The target is a bacterial DUF438 domain-containing protein.

Target sequence: MSEFIDNEGRIILPTGSLSVSELVSLLNTIPIEVTFVDAQDTVRYFSQAKDRVFTRTRAIIGRKVQQCHPPASVPLVQKILDDFRSGARDSAAFWITHKQKFVHIEYFALRNEQGGYLGTLEVTQDLTERKKLEGERRLDGP

Starting minibinder sequence: MEITREEMLELLEQPEALDAWIDMMKVPDDNDNPLEDARKYIKKESDDLVQFRYEFYKEWLEQQ

Co-folded model of the target and the binder:
């Protein structure tokens, strides 16, 4: 019996547990696009967020992340990855206009509890509408 | 499964395939001619990259 899977097949986590189905739905429901690249720069996962900004297909799985960037961007991406691996920084953010949407991209170094580098998470958000929000809207309103 | 490089390039040069690839590459809007730039350099790409782009396009079509 795995110490990380319970008798019902749920993934045991520090603060609770999730079935695989629950985890997939959670990752696909949050209003962000995630891509995970392992410690060897290999693309391992992407979420299937509704209304994605950037196209992803299963063909990227197993490819080096450098192959998924324009050649002019590769040195900058490589620098970020090297900095994450060495511990020189833990995140990098940039934003662009893509097909008239304001798109924010942030890379995060993922680390285990011992500080060991696990890989890089890319988080992408379409902020076109959210950056227009002002004031407050509470649960009891309108 | 056994198509030639030339057959792959013929498919990949179609506007739909170029646009799907550009979206994956996060090309920003201030590029004046993104489709033409992508078409211009595809013939110089390695066999591995052409194969990758072809596999990407096939998967993209299945998602439509």
């Amino acid at each position: 019996m795995s110490e990380f899977i319970d008798n019902e097949g749920r993934i045991i986590l520090p603060t609770g547990s999730l079935s695989v189905s629950e985890l997939v739905s959670l990752l696909n429901t949050i209003p962000i696009e995630v891509t995970f690249v392992d410690a060897q720069d290999t693309v391992r996962y992407f979420s299937q967020a509704k209304d994605r900004v950037f196209t992803r297909t299963r063909a990227i799985i197993g490819r080096k992340v450098q192959q998924c960037h324009p050649p002019a961007s590769v040195p900058l991406v490589q620098k970020i990855l090297d900095d994450f691996r060495s511990g020189a920084r833990d995140s990098a953010a940039f934003w662009i206009t893509h097909k008239q949407k304001f798109v924010h991209i942030e890379y995060f170094a993922l680390r285990n509890e011992q500080g060991g580098y696990l890989g890089t998470l890319e988080v992408t958000q379409d902020l076109t509408e959210r950056k227009k929000l002002e004031g407050e809207r509470r649960l009891d309103g309108p | 499964m056994e198509i030639t490089r030339e057959e792959m390039l013929e498919l990949l040069e179609q506007p739909e395939a170029l646009d799907a690839w550009i979206d994956m590459m996060k090309v920003p809007d201030d590029n004046d001619n993104p489709l033409e730039d992508a078409r211009k350099y595809i013939k110089k790409e390695s066999d591995d990259l052409v194969q990758f782009r072809y596999e990407f396009y096939k998967e993209w079509l299945e998602q439509q």

Every structure here is modelled, and every binding outcome is a prediction rather than a measurement.

Problem: With the starting binder as the template, how is M24T/K26M/D48Q predicted to affect complex formation?

Solution: Complex formation is predicted to be strongly disfavoured. In the template, binder M24 rests against target C68, while binder K26 and D48 form salt bridges with target E122 and R63, respectively. Removing both charges plausibly hurts, but the variant cannot be placed reliably on the target, and no single mutation can be blamed.

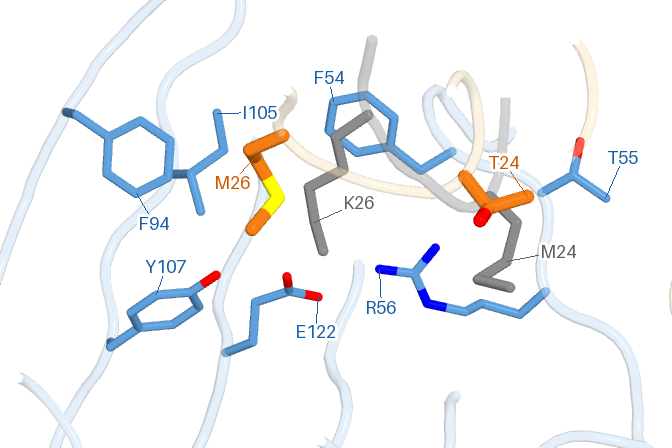
K26M and M24T near target F54, R56 and E122, with old side chains in gray, new ones in orange and target residues in blue. Only one of the repeated predictions is pictured each time, with dashes for its possible hydrogen bonds; the description keeps to bonds found in a majority of the models.

Problem: Is the F52P/W60M/E62G variant predicted to lose affinity for the target?

Solution: Yes, predicted affinity falls. Binder F52 lies against target A59, I60, R63, Q67 and C68, whereas proline only grazes A59 and may also strain the binder's fourth helix. The other two positions have little contact before or after, making F52P the likeliest cause.

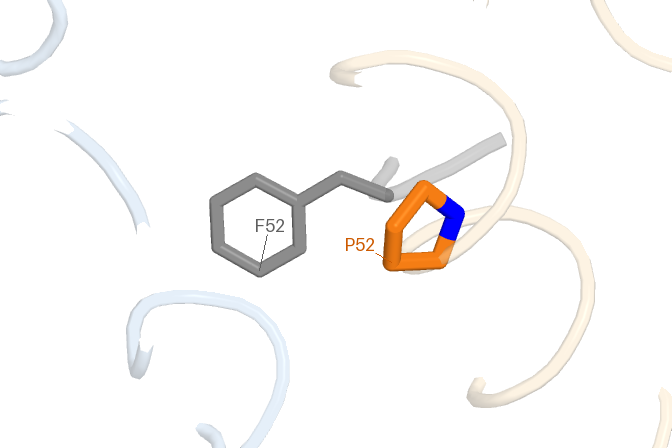
F52P, with the old binder superimposed on the new pose.

Problem: Is W21N/F52D/W60S a gain, a loss or neutral for predicted binding?

Solution: A large predicted loss. The binder's two tryptophans only brush the target, but F52D puts a charge where a ring covers target A59, I60 and C68. Burying that charge would probably be costly, though there is no dependable pose to confirm it.

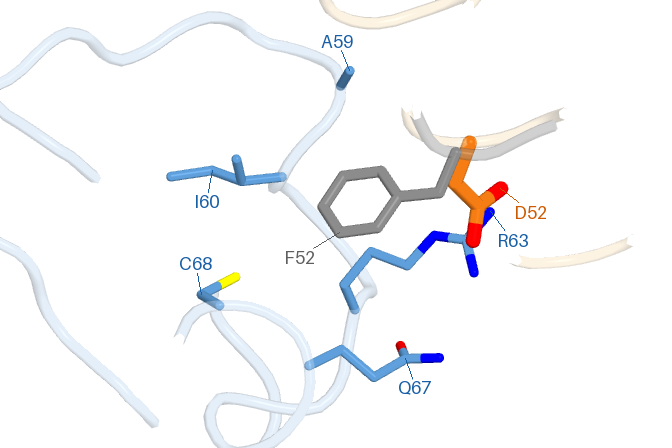
F52D, overlaid on the template's pose, with target A59, I60, R63, Q67 and C68.

Problem: What is the predicted effect of D23S/M25Y/Y41V on complex formation?

Solution: Complex formation is predicted to be favoured, and this variant becomes the template. Binder position 23 trades its links to target H98 and K99 for hydrogen bonds with target T55, including one between backbones. Binder Y25 still meets target H69 and P70 but leaves C68, and binder V41 gains a contact with target P71. Binder K26 also settles against target F94, I105 and E122. Any of the three mutations could account for the benefit.

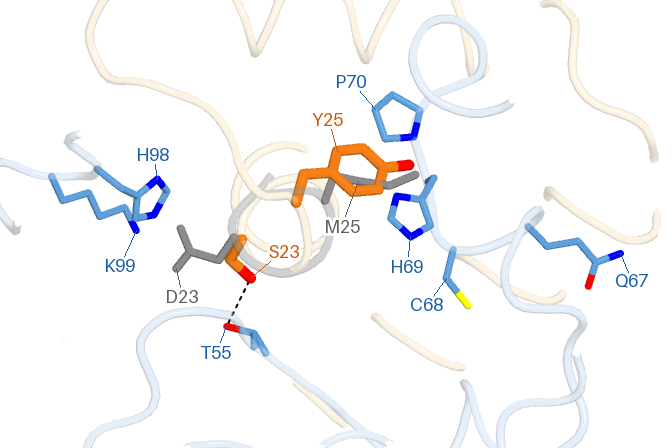
M25Y and D23S with target T55, H69, P70, H98 and K99.

Problem: Is the M24F variant expected to lose affinity?

Solution: Yes, it is expected to bind less well. The ring keeps methionine's contact with target C68 and also lies against R56 and I60. However, binder S23 loses its backbone bond to target T55, and binder K26 packs less extensively. The rigid ring seems to fit at its neighbours' expense.

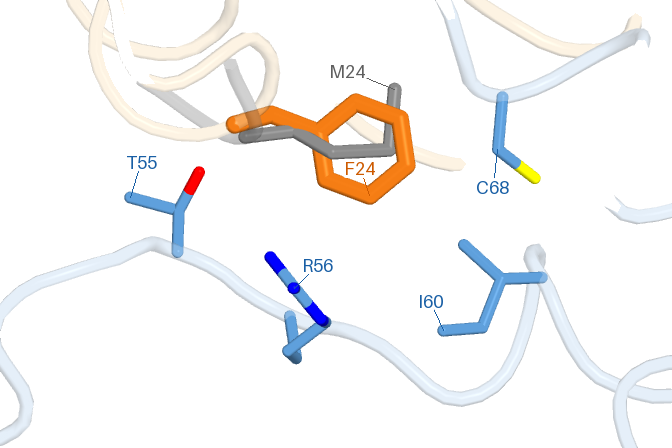
M24F with target T55, R56, I60 and C68.

Problem: Which label fits the predicted binding of M24L/D29Q/F56H: gain, loss or neutral?

Solution: Loss, by a wide predicted margin. Binder D29 hydrogen-bonds to the backbone of target T97, K99 and Q100, and glutamine keeps none of this. Binder L24 only skims the surface, and binder H56 retains just target T57 from phenylalanine's broad patch. With several anchors disturbed together, their shares cannot be separated.

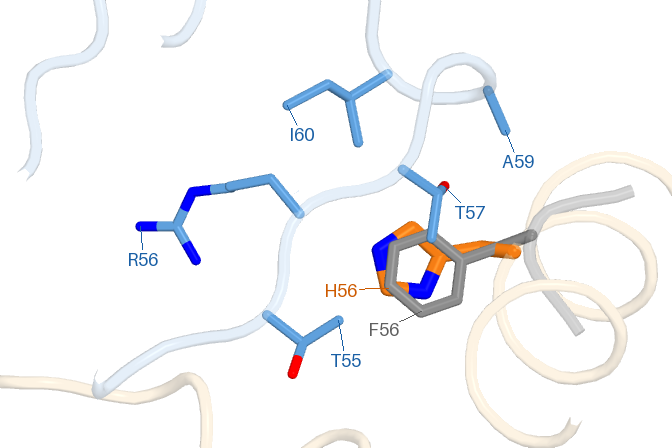
F56H with target T55, R56, T57, A59 and I60.

Problem: How is L49W predicted to affect complex formation?

Solution: Complex formation is predicted to be strongly disfavoured. Tryptophan touches target Q67 just as leucine does, while binder K26 and D29 lose packing against target E122 and K99, respectively. The extra bulk may shift the binder, but the local contacts do not explain so large an effect.

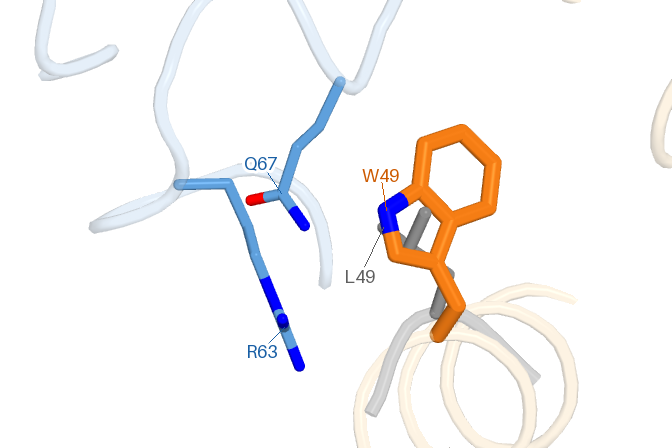
L49W with target R63 and Q67.

Problem: Does the I22M/Y25M/F56N variant lose predicted affinity?

Solution: Yes, predicted affinity drops sharply. Binder N56 hydrogen-bonds to target T57 but gives up the ring's packing, including that against target A59 and I60. Binder M25 regains target C68, and binder M22 hardly reaches target H98. The lost nonpolar cover at binder position 56 is a reasonable suspect, although it is not tested alone.

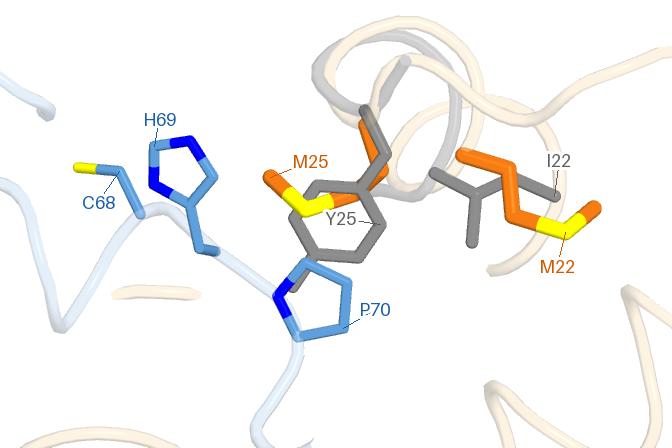
Y25M and I22M with target C68, H69 and P70.

Problem: Is E59N a gain, a loss or neutral for predicted binding?

Solution: A large predicted loss. In the template, binder E59 lies against target T57 and engages target R58 through a salt bridge and a hydrogen bond to its backbone. Asparagine is shorter and uncharged, so it probably cannot do the same, though the variant's pose is too uncertain to check.

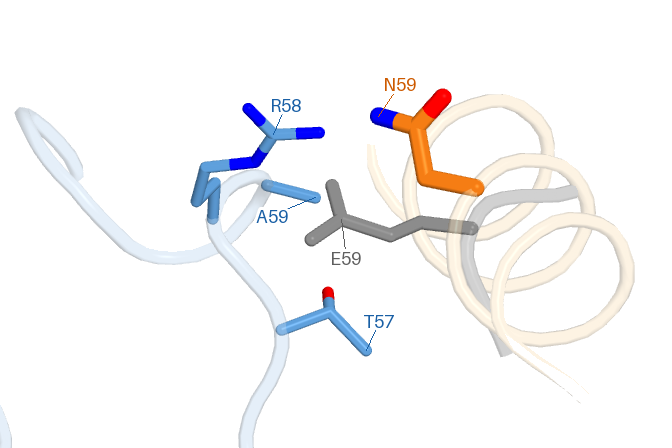
E59N, overlaid on the template's pose, with target T57, R58 and A59.

Problem: What is P28K/D29A/V41E predicted to do to complex formation?

Solution: It is predicted to disfavour the complex strongly. Binder P28 normally sits against target I96, and binder D29 holds target T97 through Q100. Neither replacement keeps a stable contact, and binder V27 loses its backbone bond to target H98. Binder E41 still touches target P71, which points to the released loop as the main trouble.

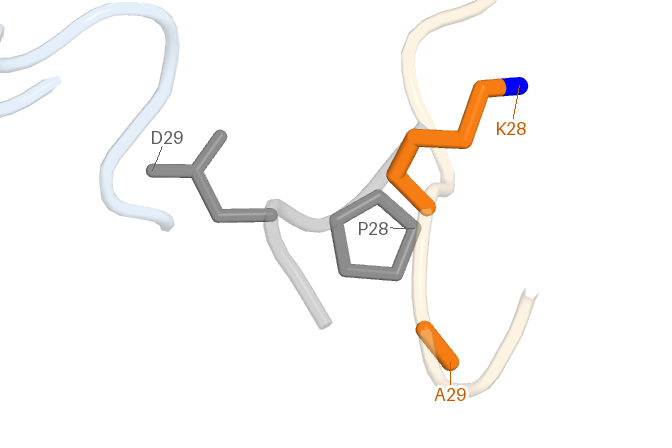
D29A and P28K, with the old binder superimposed on the new pose.

Problem: Is the L49Q variant predicted to lose affinity for the target?

Solution: No, it gains predicted affinity and becomes the template. Leucine merely rests against target Q67, whereas glutamine keeps that contact and hydrogen-bonds to both its side chain and its backbone. Nearby, binder D48 regains a hydrogen bond to target Q67, and binder E55 forms a salt bridge with target R63. An amide appears to suit this polar spot because it can both donate and accept hydrogen bonds.

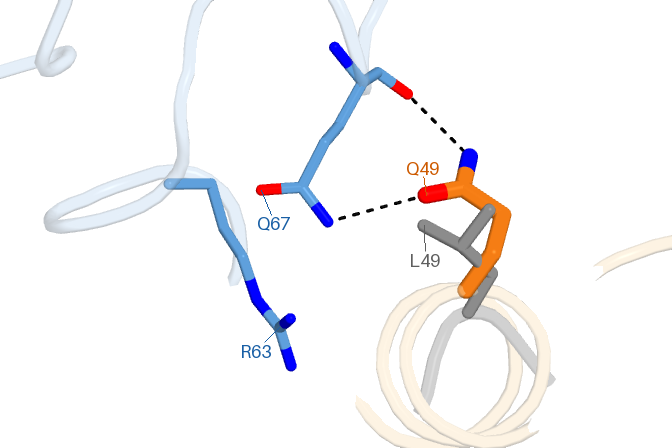
L49Q with target R63 and Q67.

Problem: Which label fits the predicted binding of Y25Q/D29Q/Q63W: gain, loss or neutral?

Solution: Loss, and a large one in the prediction. Binder Q25 finds a hydrogen bond to the backbone of target C68, but binder Q29 has no lasting contact and binder V27 again lets go of target H98. Binder W63 exchanges packing against target T57 for glancing contacts. As in earlier variants, replacing binder D29 accompanies a loosened loop, though always alongside other mutations.

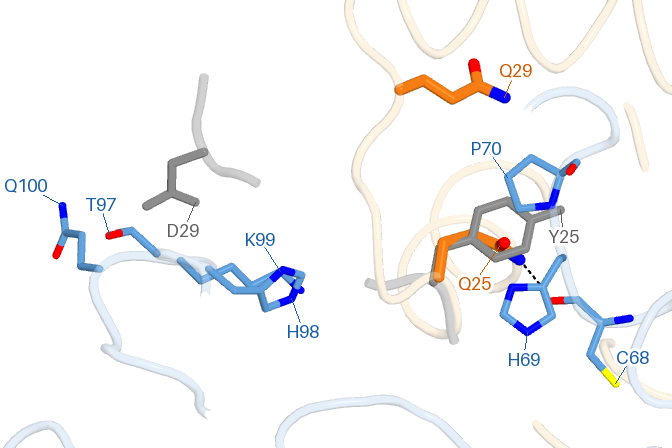
Y25Q and D29Q with target C68 through P70 and T97 through Q100.

Problem: How is M24T alone predicted to affect complex formation?

Solution: Complex formation is predicted to be strongly disfavoured. Threonine keeps the backbone hydrogen bond to target R56 and touches T55, but it no longer reaches C68. Binder F56 also loses target A59. A short, branched side chain probably cannot fill the space that methionine occupies.

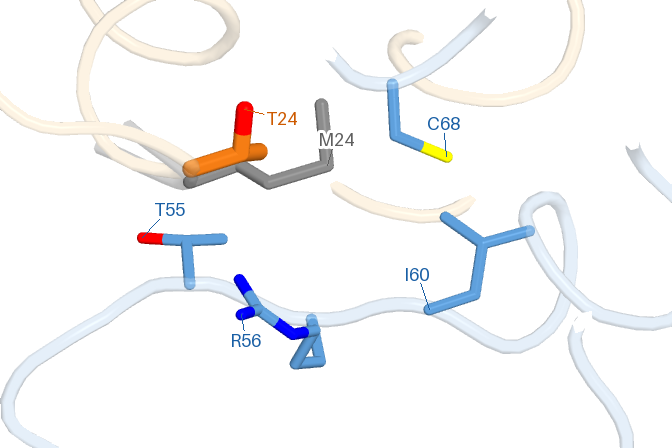
M24T with target T55, R56, I60 and C68.

Problem: With L49Q now in the template, is the M24F variant expected to lose affinity?

Solution: Yes, predicted affinity falls again. The ring meets target R56, I60 and C68, and new polar contacts appear nearby. Yet binder S23 once more loses its backbone bond to target T55, and binder K26 leaves target F94 and I105. Added contacts apparently do not repay the disturbance of existing ones.

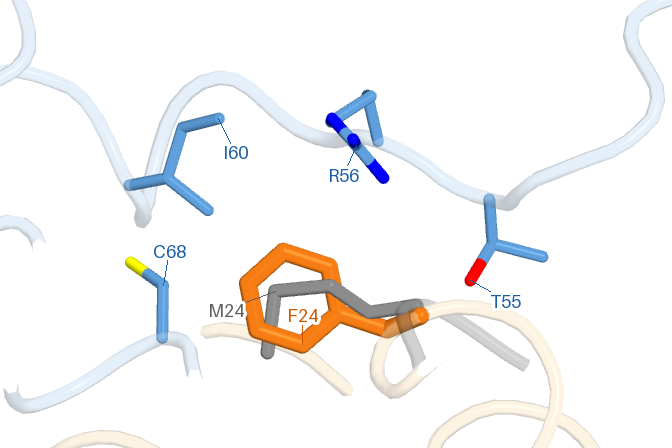
M24F with target T55, R56, I60 and C68.

Problem: Is D48G/Q49I/F56N a gain, a loss or neutral for predicted binding?

Solution: A heavy predicted loss. The mutations remove the binder side chains that bond with target R63 and Q67, along with the ring covering target T57, A59 and I60. No trustworthy pose emerges, so the damage to both polar and nonpolar contacts is inferred from the template.

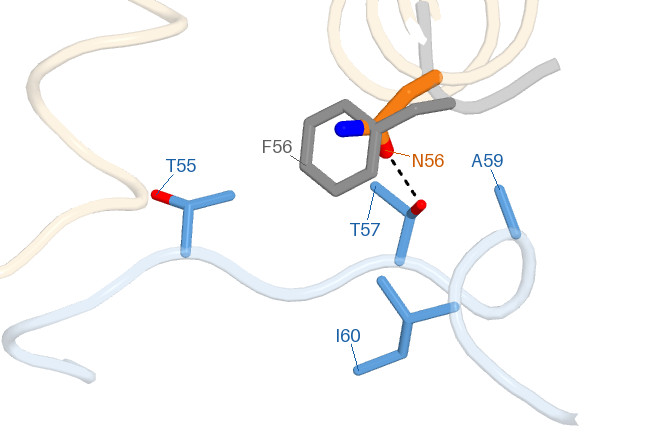
F56N with target T55, T57, A59 and I60.

Problem: What is the predicted effect of S23Y/F52Y/E59I on complex formation?

Solution: The complex is predicted to be much less favourable. In the template, binder S23 bonds to target T55, binder F52 fills the patch around target I60, and binder E59 now simply rests on target T57. The tyrosines may crowd their sites, but without a reliable pose the cause stays open.

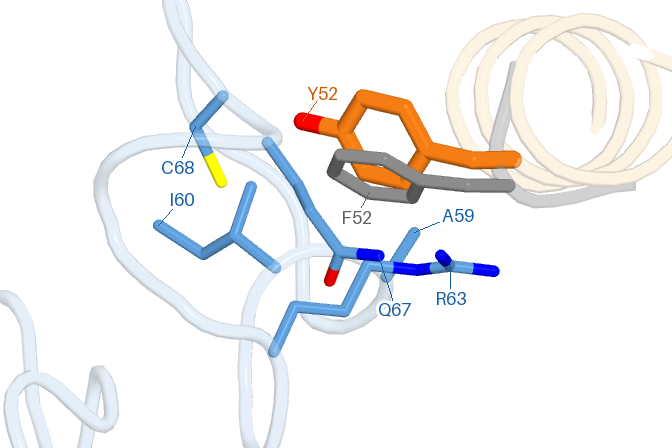
F52Y with target A59, I60, R63, Q67 and C68.

Problem: Does the P28V/D48T/Q49D variant lose predicted affinity?

Solution: Yes, it is predicted to bind far more weakly. The mutations replace the proline against target I96, remove a charge paired with target R63 and shorten a side chain bonded to target Q67. Aspartate also lacks glutamine's hydrogen-bond donor. Any of these could matter, and the variant's placement is too doubtful to say which.

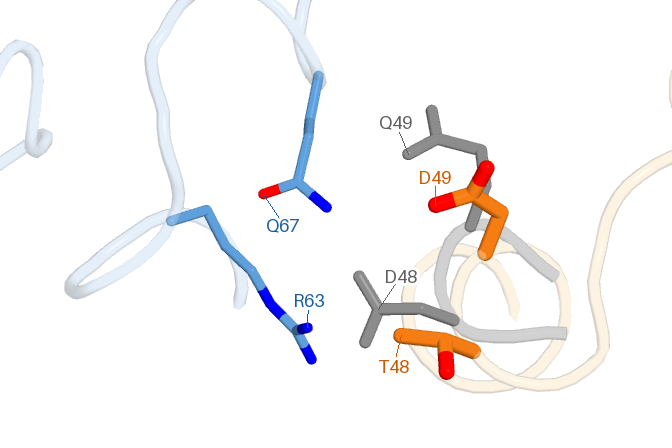
Q49D and D48T with target R63 and Q67.

Problem: Which label fits the predicted binding of F52Y alone: gain, loss or neutral?

Solution: A large predicted loss. Tyrosine keeps phenylalanine's contacts with target A59, I60 and R63 but loses Q67 and C68, and binder Q49 stops packing against target Q67. Only a hydroxyl has been added, suggesting that the site has little room for an extra polar group.

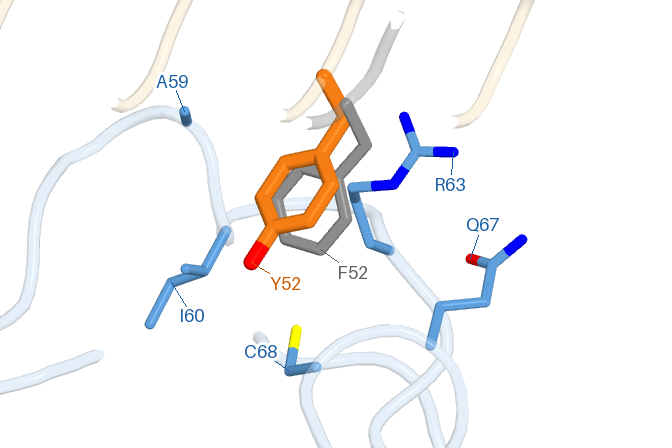
F52Y with target A59, I60, R63, Q67 and C68.

The best design carries D23S/M25Y/Y41V/L49Q. It is predicted to bind far better than the starting binder, and its interface is modelled with confidence.

Final sequence: MEITREEMLELLEQPEALDAWISMYKVPDDNDNPLEDARKVIKKESDDQVQFRYEFYKEWLEQQ

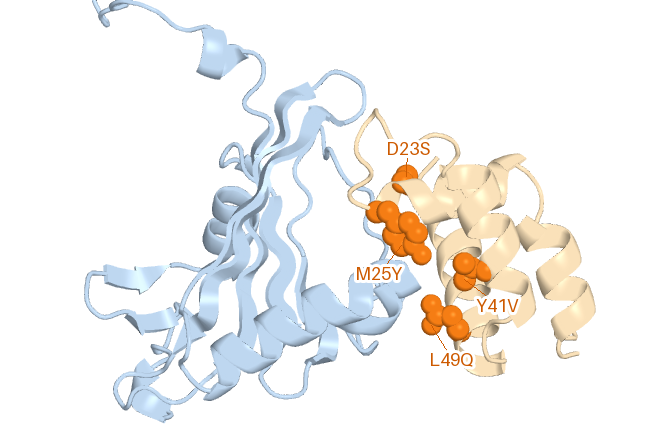
The whole final complex, with the target in pale blue, the binder in pale orange and side chains that differ from the start as orange spheres.

On the binder's fourth helix, the predictions favour phenylalanines at 52 and 56 over target A59 and I60, flanked by polar residues. These are a glutamine at 49 to hydrogen-bond with target Q67, acidic side chains at 48 and 55 facing target R63, and a glutamate at 59 beside target T57. Single mutations support the choices at 49, 52 and 59, while the others rest on contacts or combined mutations.

On the binder's second helix and the following loop, they favour a long, flexible methionine at 24 reaching target C68, a lysine at 26 paired with target E122, and a proline at 28 and aspartate at 29 holding the loop along target I96 through Q100. Binder S23, Y25 and V41 are favoured as a set, meeting target T55 and H69 through P71.

The predictions argue against threonine or phenylalanine at binder position 24, tryptophan at 49, tyrosine at 52 and asparagine at 59. More broadly, they disfavour changes that gain a local contact while breaking the backbone-to-backbone hydrogen bonds with target T55 or T97.